The target is a BolA/YrbA family protein from an unclassified Synechococcus.

Target sequence: MDPREIEALVRAALPGARVQVEDTVGDGHHFQAIVVAEQFQGLPLIKQHRLVNEALKAYLQDGRLHALALRTFTPAQWEQLQGLDSGSSAN

Starting antibody Fv, with each chain numbered sequentially: VH: QVQLVQSGAEVKKPGASVKVSCKASGYTFDDHLIHWVRQAPGQGLEWMGWIVTFSGSQNYAQKVQGRVTMTADTSTSTAYMDLRSLRSDDTAVYYCARNEDGIGFDVWGQGTTVTVSS VL: DIVMTQTPLSLSVTPGQPASISCKSSQSVSDTYGNDQLYWYLQKPGQPPQLLIYEASNRFSGVPDRFSGSGSGTDFTLKISRVEAEDVGIYYCMQYGGQTATFGQGTKVEIK

The predicted pose of the binder on its target:
């Protein structure tokens, strides 16, 4: 698979999500991803991961996607991690 | 009854690896994260990372990044923590803990003592 | 990473007297619902840690009501209204918002 295909599938399932995908070994089967979505608000981490894995389920089942190392964030969590703070010059 | 049962104590030389197991029972293993926490002699608790049991996705503490691999086998309800390139300051008791949504680390393993001696 | 700072690091208490432990985080541990992702653990001698308080102020199942948690944002307190011999051990606060977890240094509680 191409990283852009994974991005498109995840965005279709999570409209408005920020999705970054990298082919970790260059083989088109092993990827890592960061997904930032408002839909994760109020969900424990395990359910956030389930949402993403369900969007890719068909591809995982038929072997086009062998592995996806996933990190999930809400937009607020992502802003904190990036050091973005309204009204602060830190970071 | 919800339990996490860990493998026995290990004595290792510097440069070796150790793999600690954590077998879960009494709940649906696939529905919880497993965290690993260690404690050096006379020291506080240090979080090492988590693993998503059903998918194998992980997040590691920066201090152990590159030396640790966490895995899970859903068919045996067992989580594993593999720590490589051991140093004397890796001597610690290693705990696995279940995260319960909205509650925290509510169930802990009994701990596995790993001694790294030169 | 979020730094968790506990004070005091050691506490000697006469049986039946209150104890109070402070935990301060380097940044807010509140989630978007206003719930503080702050937890308290007790590690009794020779045992794994056990959960006492979740989300700053909720007692975990089976925890005696002499334990109470309070605070918000960055400043949190664990109180023991009447310390008993079985309360001896090391108390840890922890932040966990789902990405990383960080423990305080621990507070050793002893009986005088």
């Amino acid at each position: 698979m191409d990283p852009r295909e994974i991005e498109a599938l995840v965005r279709a399932a999570l409209p408005g999500a920020r999705v970054q995908v990298e082919d970790t070994v260059g083989d088109g089967h092993h990827f890592q991803a960061i997904v930032v979505a408002e839909q994760f608000q109020g969900l424990p981490l395990i359910k956030q991961h389930r949402l993403v894995n369900e969007a890719l389920k068909a591809y995982l089942q038929d072997g086009r996607l062998h592995a996806l190392a996933l990190r999930t964030f809400t937009p607020a969590q992502w802003e904190q991690l990036q050091g973005l703070d309204s009204g602060s010059s830190a970071n | 009854q919800v339990q996490l049962v860990q493998s026995g104590a290990e004595v290792k030389k510097p440069g070796a690896s150790v793999k600690v197991s954590c077998k879960a029972s009494g709940y649906t293993f696939d529905d919880h994260l497993i965290h690993w926490v260690r404690q050096a002699p006379g020291q506080g608790l240090e979080w090492m990372g988590w693993i998503v049991t059903f998918s194998g996705s992980q997040n590691y503490a920066q201090k152990v990044q590159g030396r640790v691999t966490m895995t899970a086998d859903t068919s045996t309800s067992t989580a594993y923590m593999d720590l490589r390139s051991l140093r004397s300051d890796d001597t610690a008791v290693y705990y696995c803990a279940r995260n319960e949504d909205g509650i925290g680390f509510d169930v802990w393993g009994q701990g596995t003592t790993v001694t790294v001696s030169s | 990473d979020i730094v968790m700072t506990q004070t005091p690091l050691s506490l000697s208490v006469t049986p039946g007297q209150p104890a109070s432990i402070s935990c301060k985080s380097s940044q807010s541990v509140s989630d978007t619902y206003g719930n503080d992702q702050l937890y308290w653990y007790l590690q009794k001698p020779g045992q794994p840690p056990q959960l006492l308080i979740y989300e700053a102020s909720n007692r975990f199942s089976g925890v005696p009501d002499r334990f109470s948690g309070s605070g918000s944002g960055t400043d949190f307190t664990l109180k023991i209204s009447r310390v008993e011999a079985e309360d001896v051990g090391i108390y840890y606060c922890m932040q966990y918002g789902g990405q990383t977890a960080t423990f305080g240094q621990g507070t050793k509680v002893e009986i005088k």

All structures and changes in binding described here are computed predictions, not laboratory measurements.

The first variant combines heavy Ser57 to Trp with light Gln99 to Tyr, and predicted affinity decreases sharply from that of the starting design. Heavy Ser57, in CDR-H2, originally hydrogen bonds to the backbone of target Leu68 and Leu70. Light Gln99, in CDR-L3, bonds to the backbone of target Thr72 and rests against target Phe73. The variant has no reliable pose, and the loss cannot be assigned to either substitution.

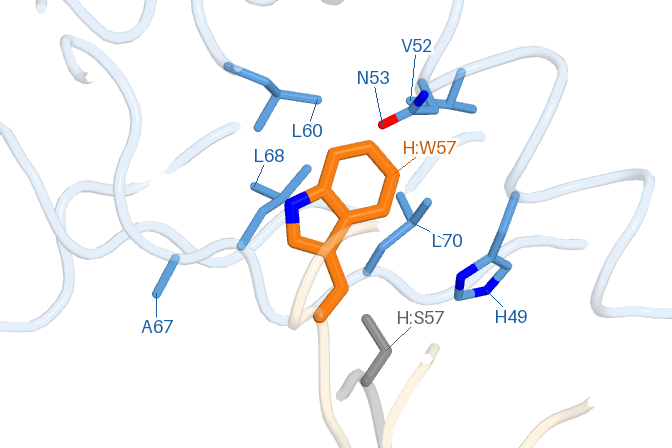
Heavy Ser57 to Trp, with the old side chain in gray, the new one in orange and target residues, including His49, Leu68 and Leu70, in blue. Here and below, any dashes link polar atoms that lie close in one sampled model; the text follows the consensus of the predictions, so the two can differ.

Changing heavy Phe54 to Asp, in CDR-H2, also causes a large decrease in predicted affinity. The phenyl ring lies against target Ile46, His49, Arg50 and Asn53, along a helix, whereas the Asp variant cannot be placed with confidence. A short carboxylate probably cannot replace that broad contact, even with an arginine nearby.

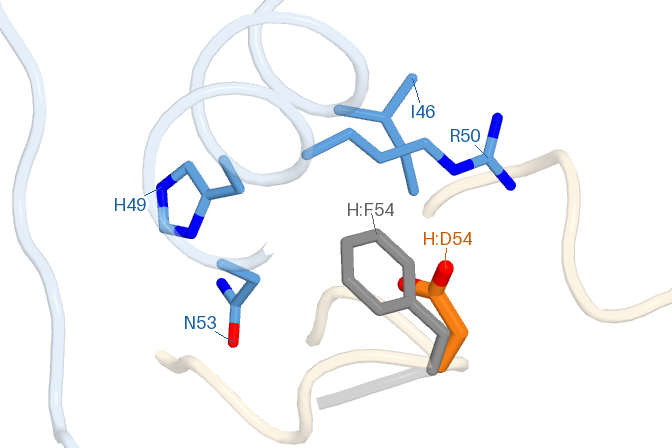
Heavy Phe54 to Asp, laid onto the earlier design's pose beside target Ile46, His49, Arg50 and Asn53.

With heavy Leu33 to Asp, in CDR-H1, predicted affinity again falls steeply. The leucine makes a nonpolar contact with target Leu45, and no dependable pose emerges for its replacement. The likely cost is that of burying a charge against a hydrophobic surface.

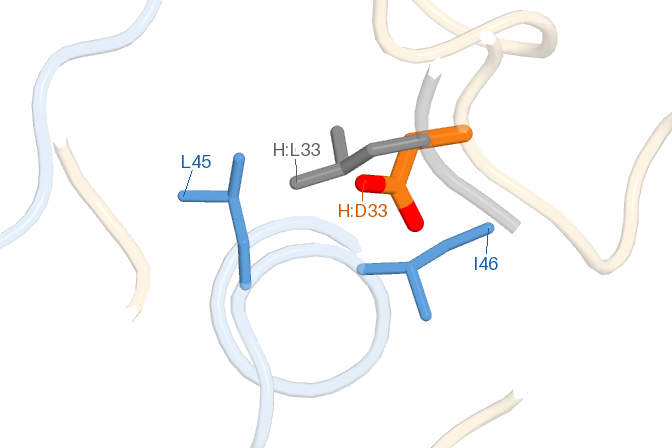
Heavy Leu33 to Asp, with target Leu45 and Ile46.

Light Tyr33 to Asp together with light Gly98 to Leu increases predicted affinity by a wide margin. In CDR-L1, light Tyr33 lies against target Gln41 and Gly42, while Asp forms a hydrogen bond to Gln41. In CDR-L3, light Gly98 only grazes target Leu45, while Leu reaches target Gln80 and Leu81 on a helix. The neighboring light Gln99 shifts its packing from target Phe73 to Leu45. Both the new polar bond and the added nonpolar surface could help, but their contributions are not separated. This variant becomes the incumbent.

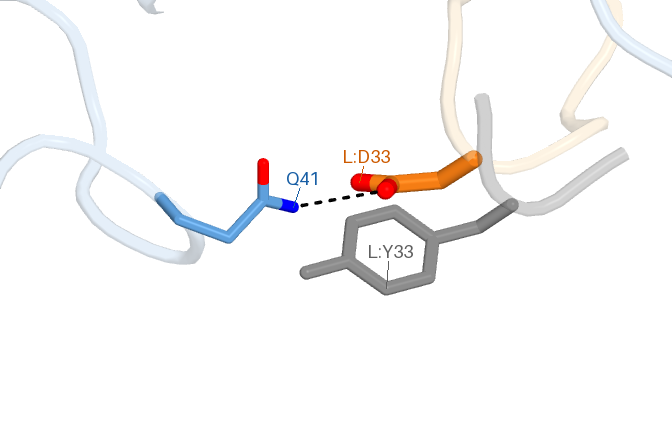
Light Tyr33 to Asp beside target Gln41, with the old binder laid onto the new pose.

On this background, heavy Ser57 to Tyr greatly decreases predicted affinity. The serine bonds to the backbone of target Leu68 and Leu70, and the Tyr variant yields no trustworthy complex. Tyrosine keeps a hydroxyl but carries it on a large ring, which may not fit so close to the target strand.

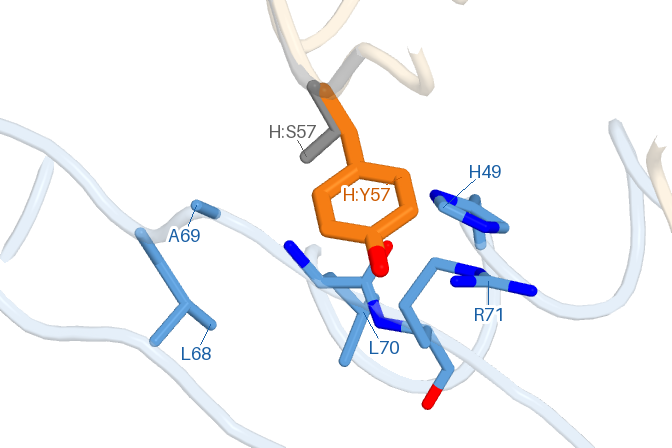
Heavy Ser57 to Tyr, laid onto the earlier design's pose near target His49, Leu68, Ala69, Leu70 and Arg71.

Heavy Val52 to Asn, in CDR-H2, likewise leaves predicted affinity far below the incumbent's. The valine sits against target Ile46 and His49, and the variant's pose is too uncertain to describe. An amide of similar size probably finds too few hydrogen bond partners there to repay the water it sheds.

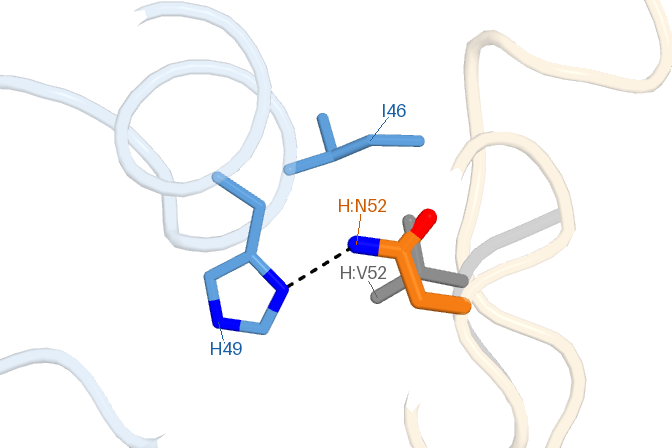
Heavy Val52 to Asn, with target Ile46 and His49.

The next variant changes heavy Phe54 to Gln, and predicted affinity decreases strongly. Glutamine lies along target Arg50 and hydrogen bonds to it, but gives up the ring's contacts with target Ile46, His49 and Asn53. Added packing between heavy Ser57 and target Leu70 does not compensate. Taken with the Asp variant, this suggests that covering the helix face matters more at this position than offering the arginine a polar partner.

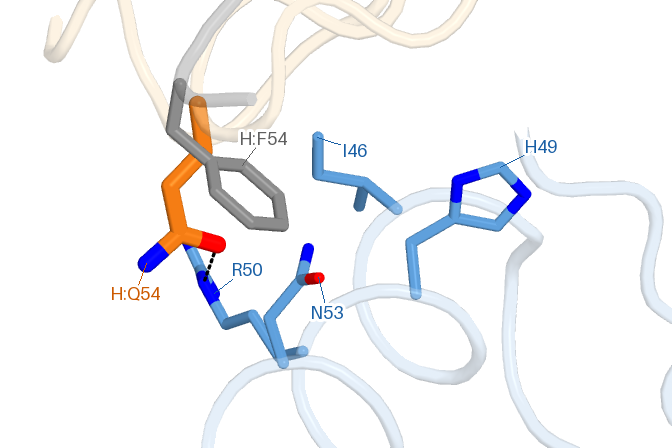
Heavy Phe54 to Gln, with target Ile46, His49, Arg50 and Asn53.

Pairing heavy Asp31 to Met with heavy Ser57 to His produces a large drop in predicted affinity. In the incumbent, heavy Asp31 of CDR-H1 forms a salt bridge with target Arg50, and heavy Ser57 bonds to the target strand. The variant has no reliable pose. Either the lost charge or the bulkier ring could be responsible, and this comparison does not distinguish them.

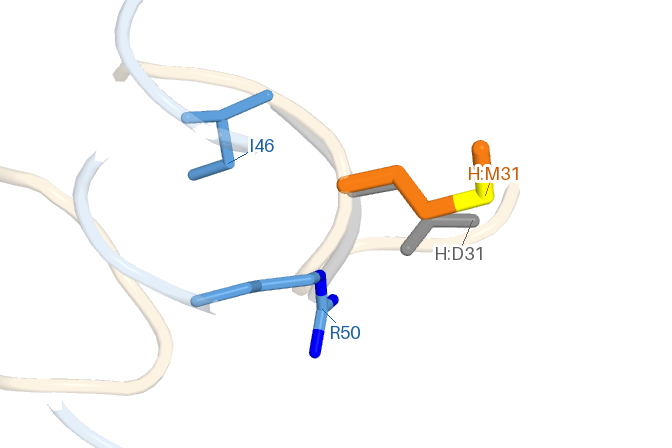
Heavy Asp31 to Met, laid onto the earlier design's pose beside target Ile46 and Arg50.

For heavy Trp50 to Tyr, in CDR-H2, predicted affinity increases, and the substitution is carried forward. Tryptophan contacts target Leu45 and His49, whereas tyrosine retains only Leu45. Elsewhere, light Gln27 now meets target Leu84, and light Gln99 regains target Phe73. Since the substituted residue itself touches less of the target, the benefit may come from a smaller ring letting the light chain settle more closely.

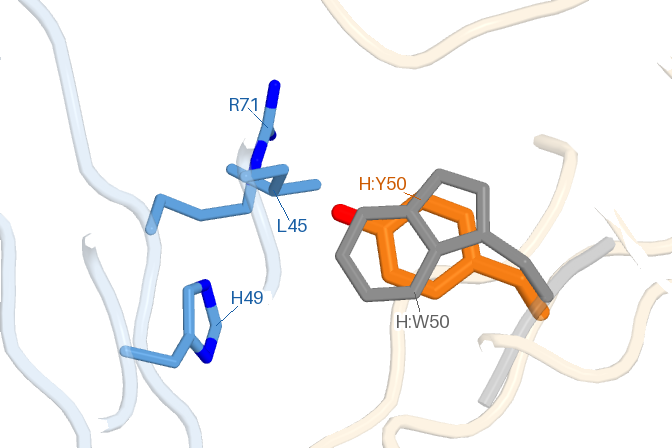
Heavy Trp50 to Tyr, with target Leu45, His49 and Arg71.

Light Ser30 to Gln, in CDR-L1, leaves predicted affinity essentially unchanged, so the incumbent stands. The serine hydrogen bonds to target Gln80 through its own backbone, while the glutamine makes only glancing contact with that residue. Neither that bond nor the longer side chain appears to count for much.

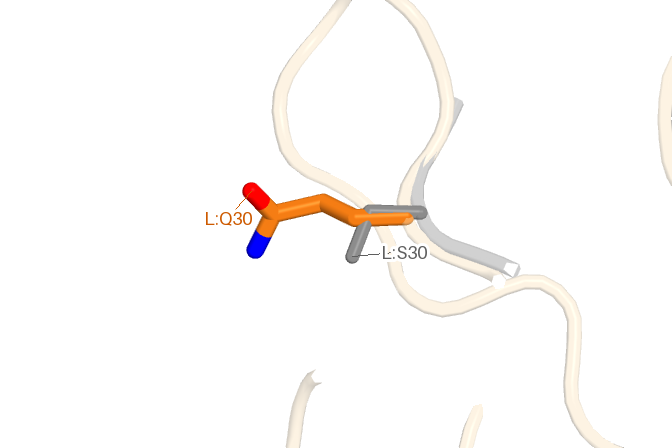
Light Ser30 to Gln, with no target residue near enough to be drawn.

When light Gln99 is changed to Met, predicted affinity decreases sharply. The incumbent's glutamine lies against target Leu45 and Phe73 and hydrogen bonds to target Arg71 and the backbone of Thr72. Methionine keeps only the Leu45 contact, and light Gln27 loses target Leu84. Heavy Leu33 gains packing against target Leu45 and heavy Asn59 bonds to target Arg71, but these do not offset the change. A plausible cause is that methionine fills similar space without anchoring the loop through a hydrogen bond.

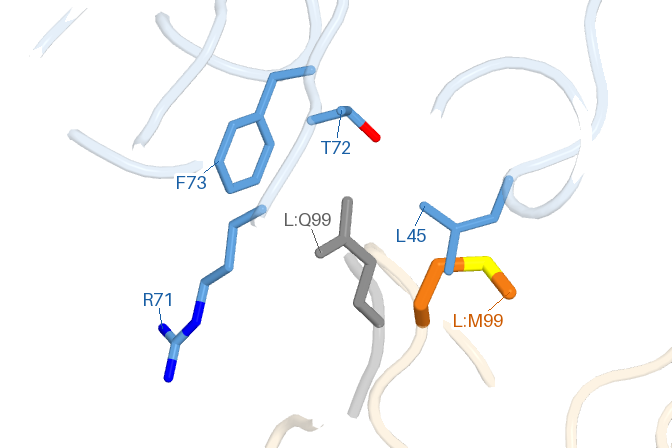
Light Gln99 to Met, with target Leu45, Arg71, Thr72 and Phe73.

Heavy Asp101 to Tyr, in CDR-H3, decreases predicted affinity. Aspartate rests on target Pro44, and tyrosine extends this contact to target Leu43. However, light Gln27 parts from target Leu84 and light Thr32 from target Gln77. The larger ring may gain its local contact at the price of shifting the light chain.

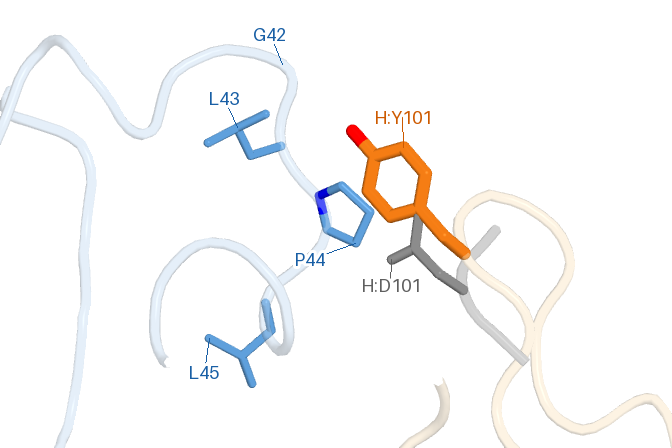
Heavy Asp101 to Tyr, with target Gly42, Leu43, Pro44 and Leu45.

Made on its own, light Gln99 to Tyr holds predicted affinity about level and is not retained. Tyrosine loses the glutamine's contacts with target Arg71, Thr72 and Phe73, but still lies against target Leu45 and now bonds to its backbone. Heavy Asn59 and the backbone of heavy Gln58 form hydrogen bonds to target Arg71, and heavy Leu33 closes onto target Leu45. Meanwhile, light Gln27 loses target Leu84 and light Leu98 loses target Gln80. The contrast with Met suggests that the glutamine's particular bonds are replaceable if the new side chain finds another anchor on the target backbone. It also points toward heavy Ser57 to Trp as the problem in the first variant, although the backgrounds differ.

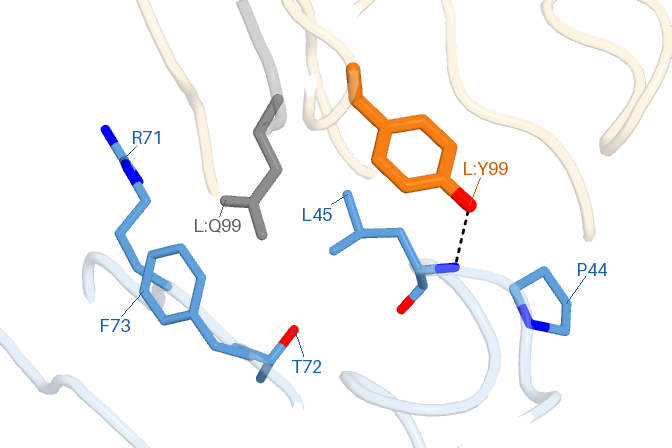
Light Gln99 to Tyr, with target Pro44, Leu45, Arg71, Thr72 and Phe73.

The substitution of heavy Leu33 to Ile lowers predicted affinity. In the incumbent, leucine only brushes target Leu45 and Ile46, while isoleucine sits firmly against both. Heavy Ser57 gains a bond to the backbone of target Leu68, and light Thr32 loses target Gln77. These contacts, mostly gains, do not readily explain the decrease.

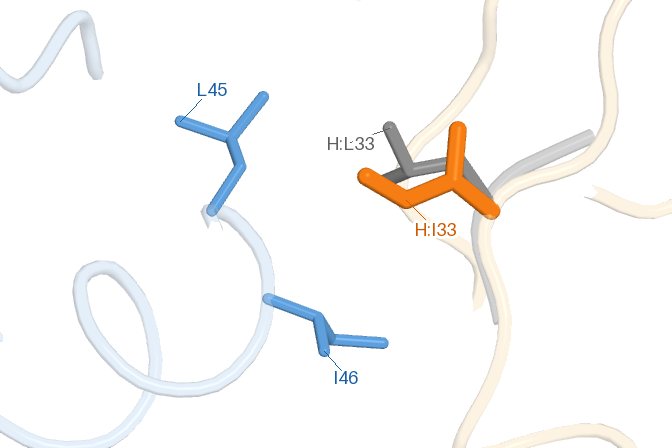
Heavy Leu33 to Ile, with target Leu45 and Ile46.

With light Gly97 to Leu, in CDR-L3, predicted affinity increases, making this variant the incumbent. Glycine has no consistent contact with the target, whereas leucine lies against target Gln80. The backbone of light Leu98 also gains a hydrogen bond to target Arg71. The side chain probably fills unused space beside the helix, and replacing a flexible glycine may steady the loop.

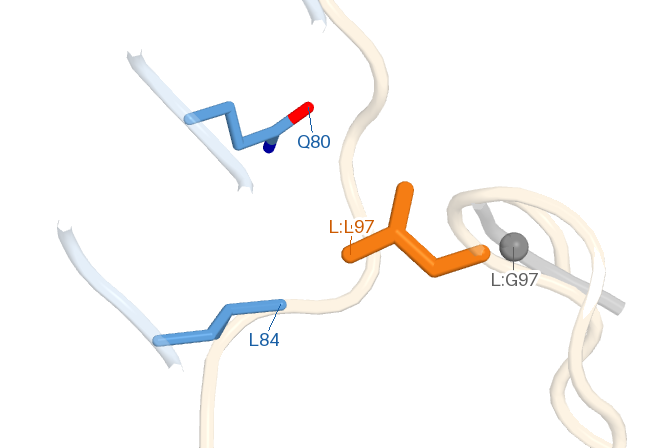
Light Gly97 to Leu, with target Gln80 and Leu84.

Heavy Asp31 to Met, now as a single substitution, decreases predicted affinity. The salt bridge with target Arg50 gives way to marginal contact with target Ile46 and Arg50, although heavy Val52 gains packing against Ile46. Loss of the charge pair is the likely cause. The decrease is milder than with the earlier double substitution, which suggests that heavy Ser57 to His added a cost of its own, albeit in a different background.

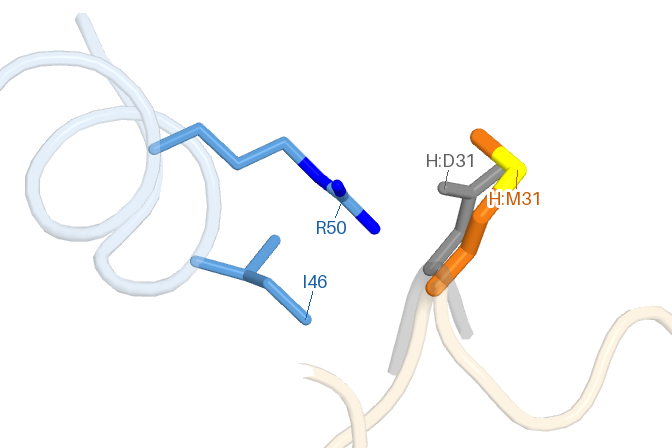
Heavy Asp31 to Met, with target Ile46 and Arg50.

The best design carries heavy Trp50 to Tyr, light Tyr33 to Asp, light Gly97 to Leu and light Gly98 to Leu. Its predicted affinity is far higher than that of the start, and its interface is modelled with confidence.

Final sequence: VH: QVQLVQSGAEVKKPGASVKVSCKASGYTFDDHLIHWVRQAPGQGLEWMGYIVTFSGSQNYAQKVQGRVTMTADTSTSTAYMDLRSLRSDDTAVYYCARNEDGIGFDVWGQGTTVTVSS VL: DIVMTQTPLSLSVTPGQPASISCKSSQSVSDTDGNDQLYWYLQKPGQPPQLLIYEASNRFSGVPDRFSGSGSGTDFTLKISRVEAEDVGIYYCMQYLLQTATFGQGTKVEIK

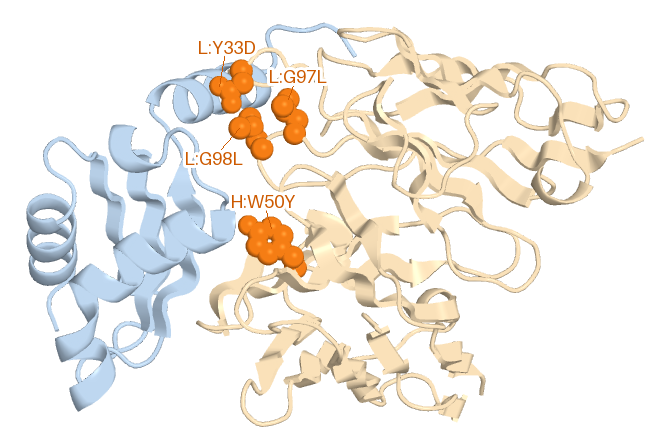
The whole final complex, with the target in pale blue, the binder in pale orange and the side chains that differ from the start as orange spheres.

Against the target helix running from Leu45 to Asn53, the predictions favor an aromatic ring at heavy 54, a compact nonpolar residue at heavy 52, Leu at heavy 33 and Tyr over Trp at heavy 50. An acidic side chain at heavy 31 complements target Arg50. Along the target strand, they favor a small Ser at heavy 57 and Gln at light 99, where Tyr does about as well by bonding elsewhere. Around target Gln80 and Leu81, they favor leucine side chains in CDR-L3, with light Leu97 supported as a single substitution and light Leu98 only in combination with light Asp33, which bonds to target Gln41. They disfavor charged or polar replacements at heavy 33, 52 and 54, bulky rings at heavy 57 and 101, and nonpolar Met at heavy 31 and light 99.